# Designing a minibinder for an MmcQ/YjbR family protein

A binder at this site has to cover leucine and aromatic side chains that lie among acidic and basic ones. Burying the nonpolar surface brings it close to those charges, so each side chain must suit both the shape and the electrostatics of its surroundings.

The target is an MmcQ/YjbR family DNA-binding protein from an unclassified Mucilaginibacter: MDTVRQIAFSFGDVEETDHFHLRALKANKKIFTTLWQQEQRIMVKLSPTDQSLFHPYDPTIFFPVPNKWGLQGCTFVDLTKVRKDMLRDVIFLAHERAFLKKEK

The starting design is an 80-residue minibinder that meets it with two helices: QQQNEEEEEISAEERAEFEKILRKHIERLKKRKLSGAKARRIALRIARIIVRLFLHKNGNPKLEKELEKIAEKVVEEILQ

All structures here are computed rather than measured, so every effect on binding is a prediction. Mutations are always in the binder, and each candidate is compared with the working design, the best one so far.

## p.Asn58Trp

Binder Asn58, in helix 2, has no stable contact with the target. Changing it to tryptophan is predicted to be beneficial, and this candidate becomes the working design.

Trp58 makes no lasting contact either. Elsewhere, binder Phe54 gains packing against target Leu53, while binder Lys24 loses its hydrogen bond to target Thr49. The benefit may be indirect.

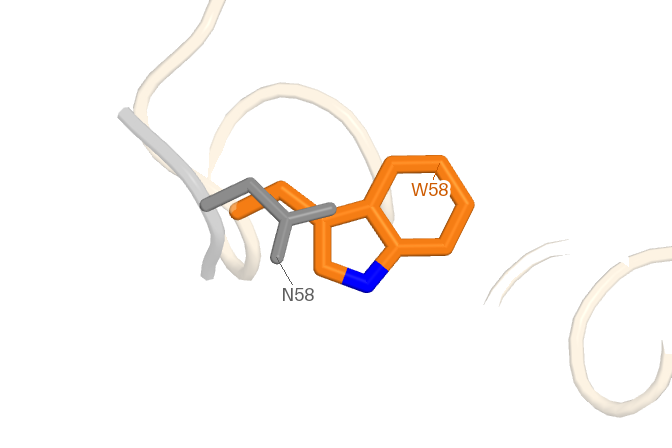
The p.Asn58Trp site has no target residue near enough to draw; close-ups show old side chains in gray, new ones in orange and target residues in blue. Dashes in these pictures mark polar contacts in a single prediction; only those that persist from model to model count as bonds in the text.

## p.Arg32Met/p.Arg52Asp

Arg32, in binder helix 1, forms a salt bridge with target Glu96 and rests on Phe99 and Leu100. Arg52, in helix 2, pairs with target Asp85 and Asp89, touches Met86 and sits near the like-charged Arg83. Replacing both is computed to be strongly unfavorable.

Met32 keeps only target Leu100, and Asp52 lies near the target's acidic Asp89. Salt bridges vanish at both positions, so this candidate cannot separate their effects.

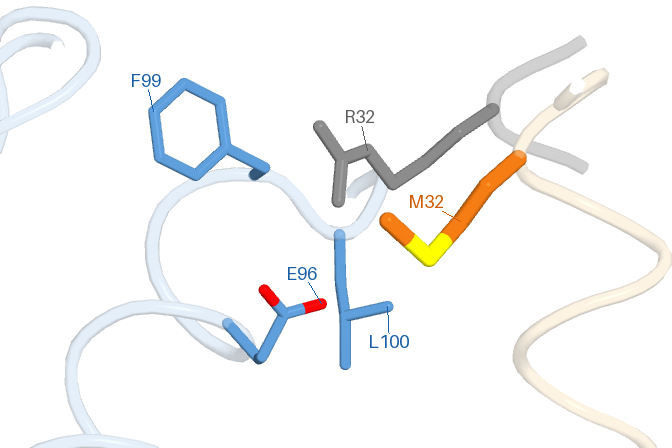
The p.Arg32Met mutation beside target Glu96, Phe99 and Leu100.

## p.Arg28Gly/p.Arg32Glu

Binder Arg28 leans on target Leu100, one helical turn from Arg32 and its bridge to target Glu96. With glycine and glutamate in their places, the candidate scores far below the working design.

Gly28 loses contact. Glu32 touches target Leu100 and hydrogen-bonds to the Lys101 backbone, but cannot pair with Glu96. That loss probably matters, and glycine may also destabilize the helix.

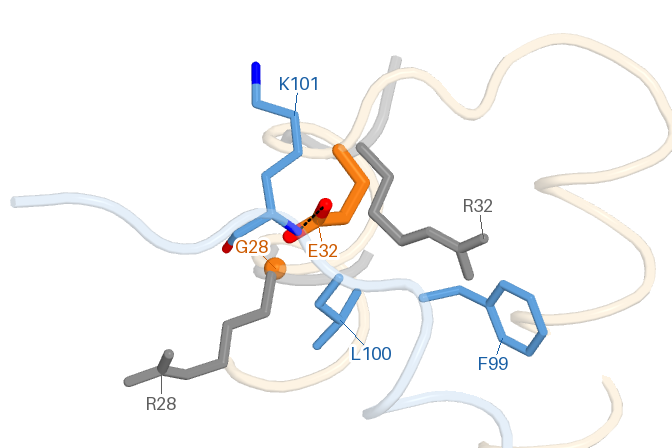
The p.Arg28Gly/p.Arg32Glu mutations near target Phe99, Leu100 and Lys101, with the old binder laid onto the new pose.

## p.Arg32Glu/p.Ile42Thr/p.Ile49Lys

Binder Arg32 and Ile42 both meet target Glu96, while Ile49 nestles against target Asp89, Phe92 and Leu93. The triple mutant is expected to be a much weaker binder.

No reliable arrangement of the complex emerges, so its contacts cannot be read. Reversing a charge while making two nonpolar positions polar plausibly removes too much of the interface.

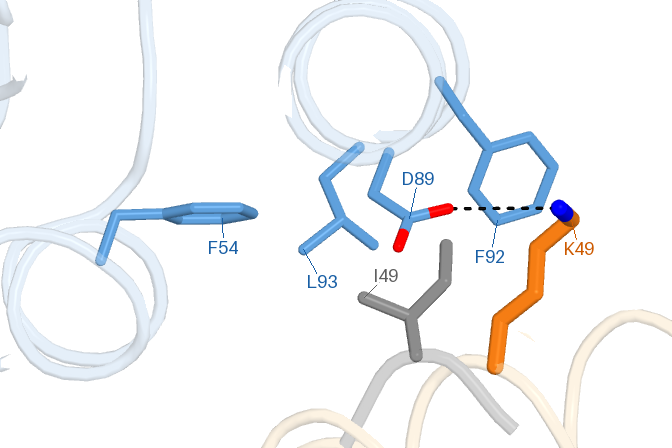
The p.Ile49Lys mutation with target Phe54, Asp89, Phe92 and Leu93.

## p.Ile26Met/p.Arg28Glu

In binder helix 1, Ile26 makes no regular target contact and Arg28 lies against target Leu100. This pair of mutations is computed to be favorable, and both are carried forward.

Met26 stays out of the interface, and Glu28 still touches target Leu100. A negative charge may suit the target's nearby lysines, but no new salt bridge appears, and either mutation could be responsible.

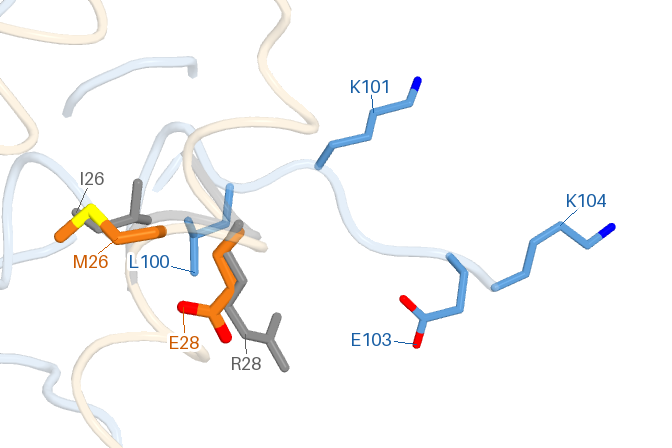
The p.Ile26Met/p.Arg28Glu mutations with target Leu100, Lys101, Glu103 and Lys104.

## p.Glu28Tyr/p.Arg52Trp

Aromatic rings replace binder Glu28, which touches target Leu100, and Arg52, which contacts target Asp85, Asp89 and Met86. The change is predicted to be deleterious.

Tyr28 retains target Leu100, but Trp52 only grazes Arg83 and Met86. Binder Leu53 also loses target Tyr57, though Ile49 picks up Phe92. The rings seem to add little packing in return for the charges they displace.

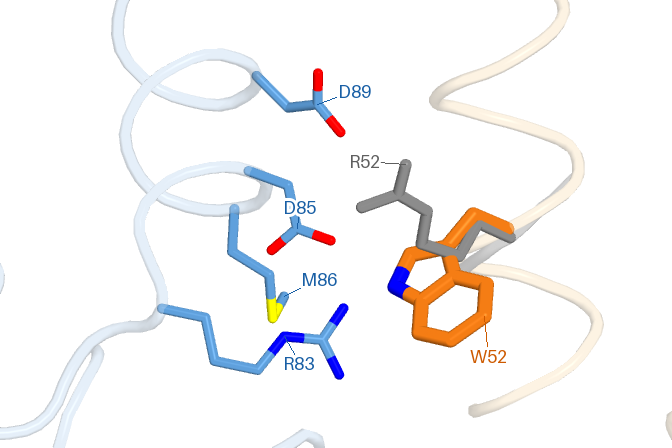
The p.Arg52Trp mutation with target Arg83, Asp85, Met86 and Asp89.

## p.Arg45Phe/p.Leu53Tyr

Binder Arg45 lies on target Phe92, close to the positive Arg88. Binder Leu53 fits against target Leu53, Phe54 and Tyr57. Mutating both gives a candidate that scores far below the working design.

Phe45 keeps target Phe92. Tyr53 hydrogen-bonds to the target's Ser52 backbone and still touches its Leu53, but loses Phe54 and Tyr57. Binder Ile46 also leaves target Leu93. The larger ring may fit poorly, although Phe45 could share the cost.

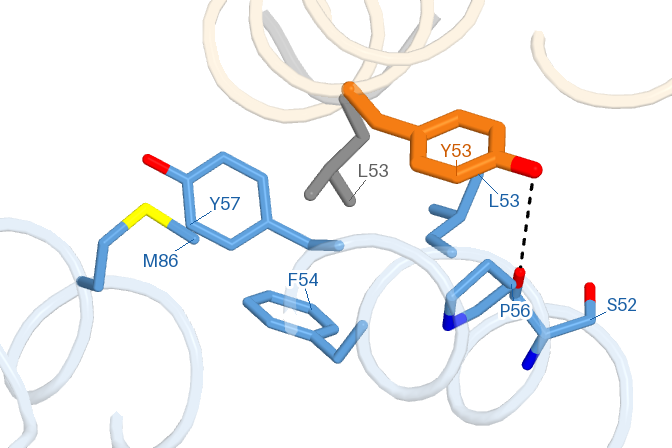
The p.Leu53Tyr mutation among target Ser52, Leu53, Phe54, Pro56, Tyr57 and Met86.

## p.Arg32Asp/p.Lys57Glu

These mutations reverse the charges of binder Arg32, which contacts target Glu96 and Phe99, and Lys57, which has no settled partner. The result is computed to be highly unfavorable.

The binder shifts on the target. Asp32 touches target Leu100 instead, and Glu57 finds no partner. Losing the bridge to Glu96 may remove an anchor for helix 1.

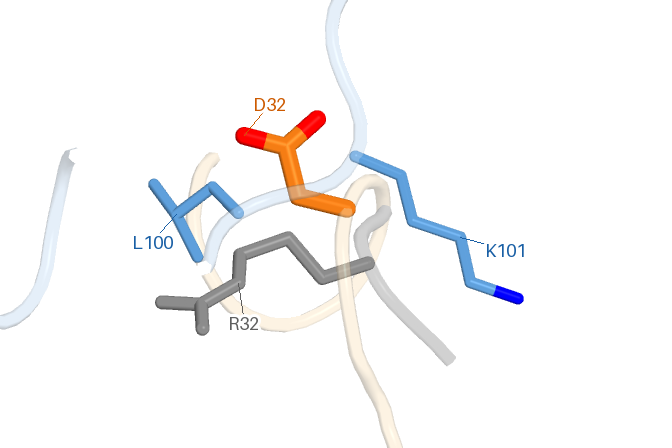
The p.Arg32Asp mutation near target Leu100 and Lys101, with the old binder laid onto the new pose.

## p.Glu9Val/p.Lys31Arg/p.Lys57Ile

Binder Glu9, in a loop, and Lys57, in helix 2, lack persistent contacts, while Lys31 only brushes target Lys101. This candidate is expected to be a stronger binder and becomes the working design.

Val9 remains unengaged. Arg31 forms a salt bridge with target Glu103, and Ile57 settles on target Leu53 and Pro56. The longer reach of arginine and the nonpolar surface of isoleucine could each contribute.

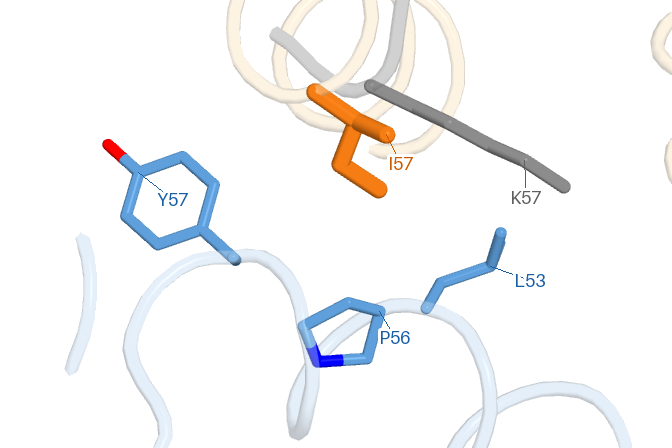
The p.Lys57Ile mutation against target Leu53, Pro56 and Tyr57.

## p.Glu6His/p.Lys24Gln

Binder Glu6 is a loop residue with no consistent target contact, and Lys24 hydrogen-bonds to target Thr49 in the working design. Mutating them is predicted to be neutral, so neither change is kept.

His6 makes no stable contact, and Gln24 preserves the hydrogen bond, which an amide can make without carrying a charge.

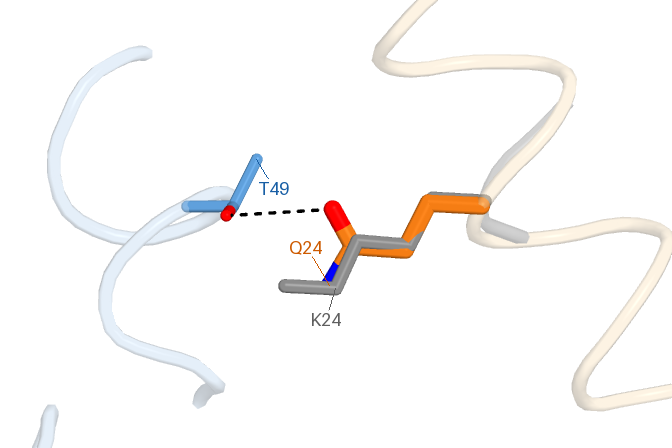
The p.Lys24Gln mutation beside target Thr49.

## p.Ile49Leu

Binder Ile49, which rests on target Asp89 and Leu93, is exchanged for its isomer. This single mutation is predicted to be strongly deleterious.

Leu49 touches the same residues, while binder Arg52 loses target Asp85 and Met86. These differences do not readily explain so large a drop. Leucine branches one carbon farther from the backbone, which suggests that exact shape matters here.

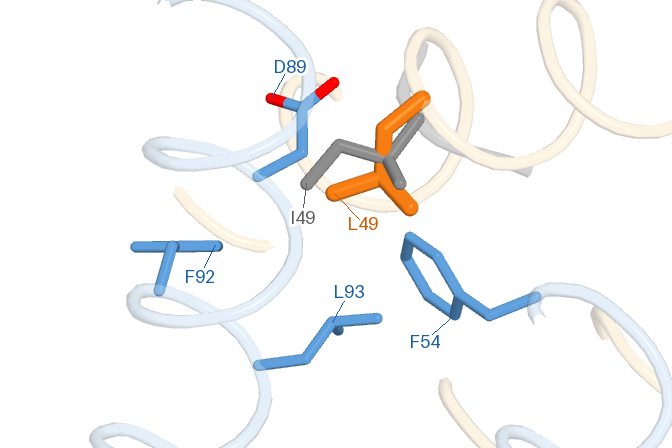
The p.Ile49Leu mutation with target Phe54, Asp89, Phe92 and Leu93.

## p.Arg31Lys/p.Gly36Ser

Binder Arg31 pairs with target Glu103, and Gly36, in helix 2, has no lasting contact. With lysine and serine there, the candidate scores below the working design.

Lys31 merely skims target Lys101 and Glu103, and Ser36 adds no contact. The missing salt bridge is a likely cause, though an effect of serine cannot be excluded.

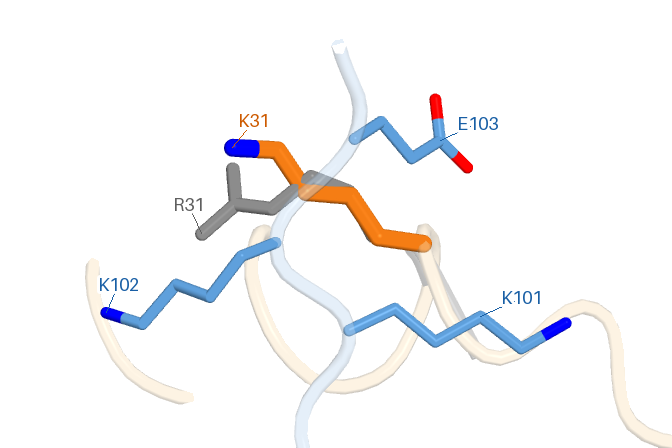
The p.Arg31Lys mutation near target Lys101, Lys102 and Glu103.

## p.Arg32Asn/p.Leu53Phe

Binder Arg32 holds target Glu96 and Phe99, while binder Leu53 meets target Leu53, Phe54 and Tyr57. A far weaker binder is expected when both are mutated.

Asn32 trades its partners for target Leu100 and the Lys101 backbone. Phe53 keeps the leucine's contacts and adds target Met86, but binder Ile57 loses target Leu53. The lost salt bridge and crowding by the ring are both plausible costs.

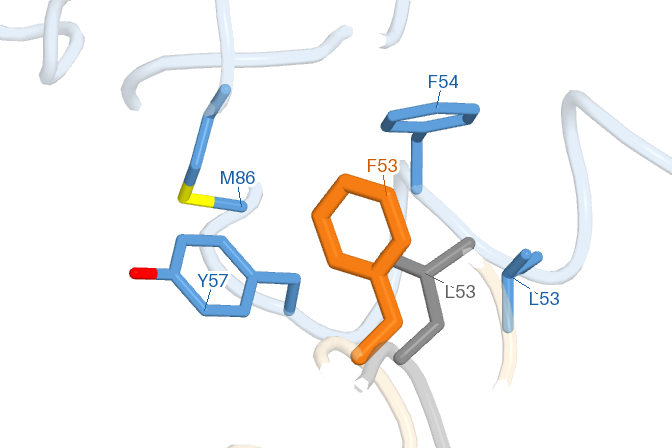
The p.Leu53Phe mutation among target Leu53, Phe54, Tyr57 and Met86.

## p.Arg32Leu/p.Arg52Ala

Nonpolar residues replace binder Arg32, paired with target Glu96, and Arg52, paired with target Asp85 and Asp89. The combination is computed to be very unfavorable.

Leu32 lies on target Leu100 and Lys101, Ala52 loses contact, and helix 1 rearranges its packing around target Thr49. As with methionine, a nonpolar side chain at 32 appears not to stand in for arginine.

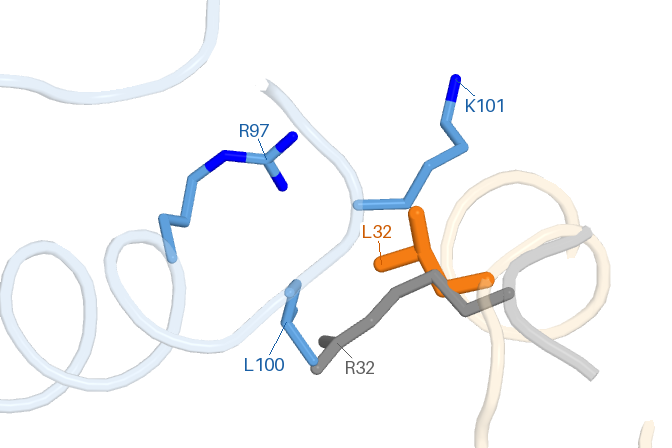
The p.Arg32Leu mutation near target Arg97, Leu100 and Lys101, with the old binder laid onto the new pose.

## p.Lys24Gln

Binder Lys24, hydrogen-bonded to target Thr49, now changes on its own. The candidate scores about level with the working design, which stays in place.

This time Gln24 hardly reaches target Thr49, suggesting that the hydrogen bond contributes little.

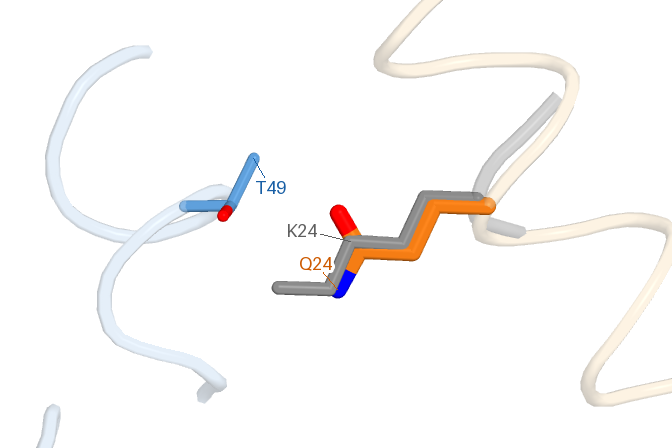
The lone p.Lys24Gln mutation near target Thr49.

## p.Arg52Asp/p.Phe54Leu

Binder Arg52 bridges to target Asp85 and Asp89, touches Met86 and lies near Arg83. Binder Phe54 rests on target Leu53. Together, these mutations are predicted to be beneficial, and both are kept.

Asp52 just brushes target Tyr57, Leu54 retains target Leu53, and binder Ile57 gains target Tyr57. Better packing may offset the lost salt bridges, as may relief from repulsion by target Arg83. Since Asp52 is tolerated here, the earlier drop with p.Arg32Met/p.Arg52Asp more likely came from position 32.

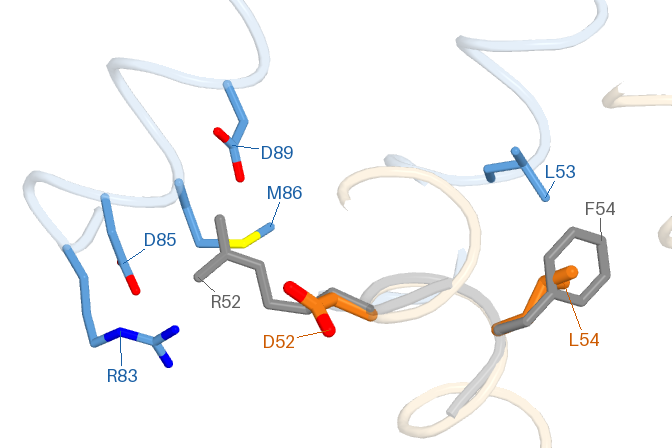
The p.Arg52Asp/p.Phe54Leu mutations with target Leu53, Arg83, Asp85, Met86 and Asp89.

## The final design

That last candidate is the best overall. It scores far above the starting design and has a confidently predicted interface.

Its sequence is: QQQNEEEEVISAEERAEFEKILRKHMEELKRRKLSGAKARRIALRIARIIVDLLLHIWGNPKLEKELEKIAEKVVEEILQ

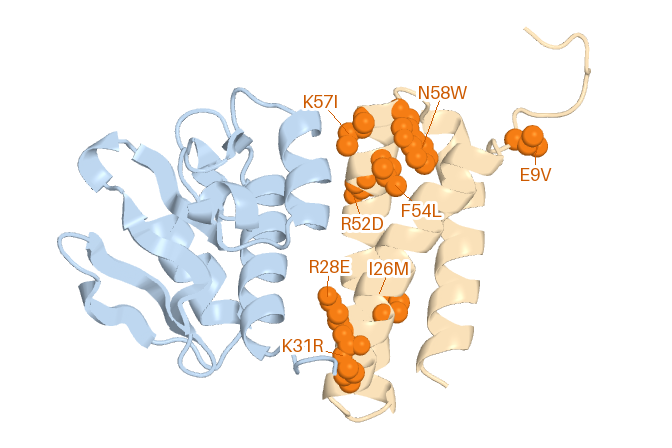
The final complex, with the target pale blue, the binder pale orange and side chains that differ from the start as orange spheres.

## What this target wants

The predictions favor a closely fitted aliphatic face on binder helix 2. Ile46 and Ile49 cover target Leu93, with Ile49 also meeting Phe92. Binder Ile50, Leu53, Leu54 and Ile57 gather around target Leu53, with binder Leu53 and Ile57 extending to Tyr57. The models argue against even leucine at 49, and less directly against aromatic rings at 53.

On helix 1, they favor arginine at 32 for target Glu96 and Phe99, and probably at 31 for Glu103. Every candidate lacking Arg32 scores far lower, though each carries other mutations too, so acidic, amide and nonpolar replacements are best avoided. Binder position 28 accepts glutamate beside target Leu100, position 24 accepts lysine or glutamine, and the salt bridges from position 52 appear dispensable, at least alongside Leu54.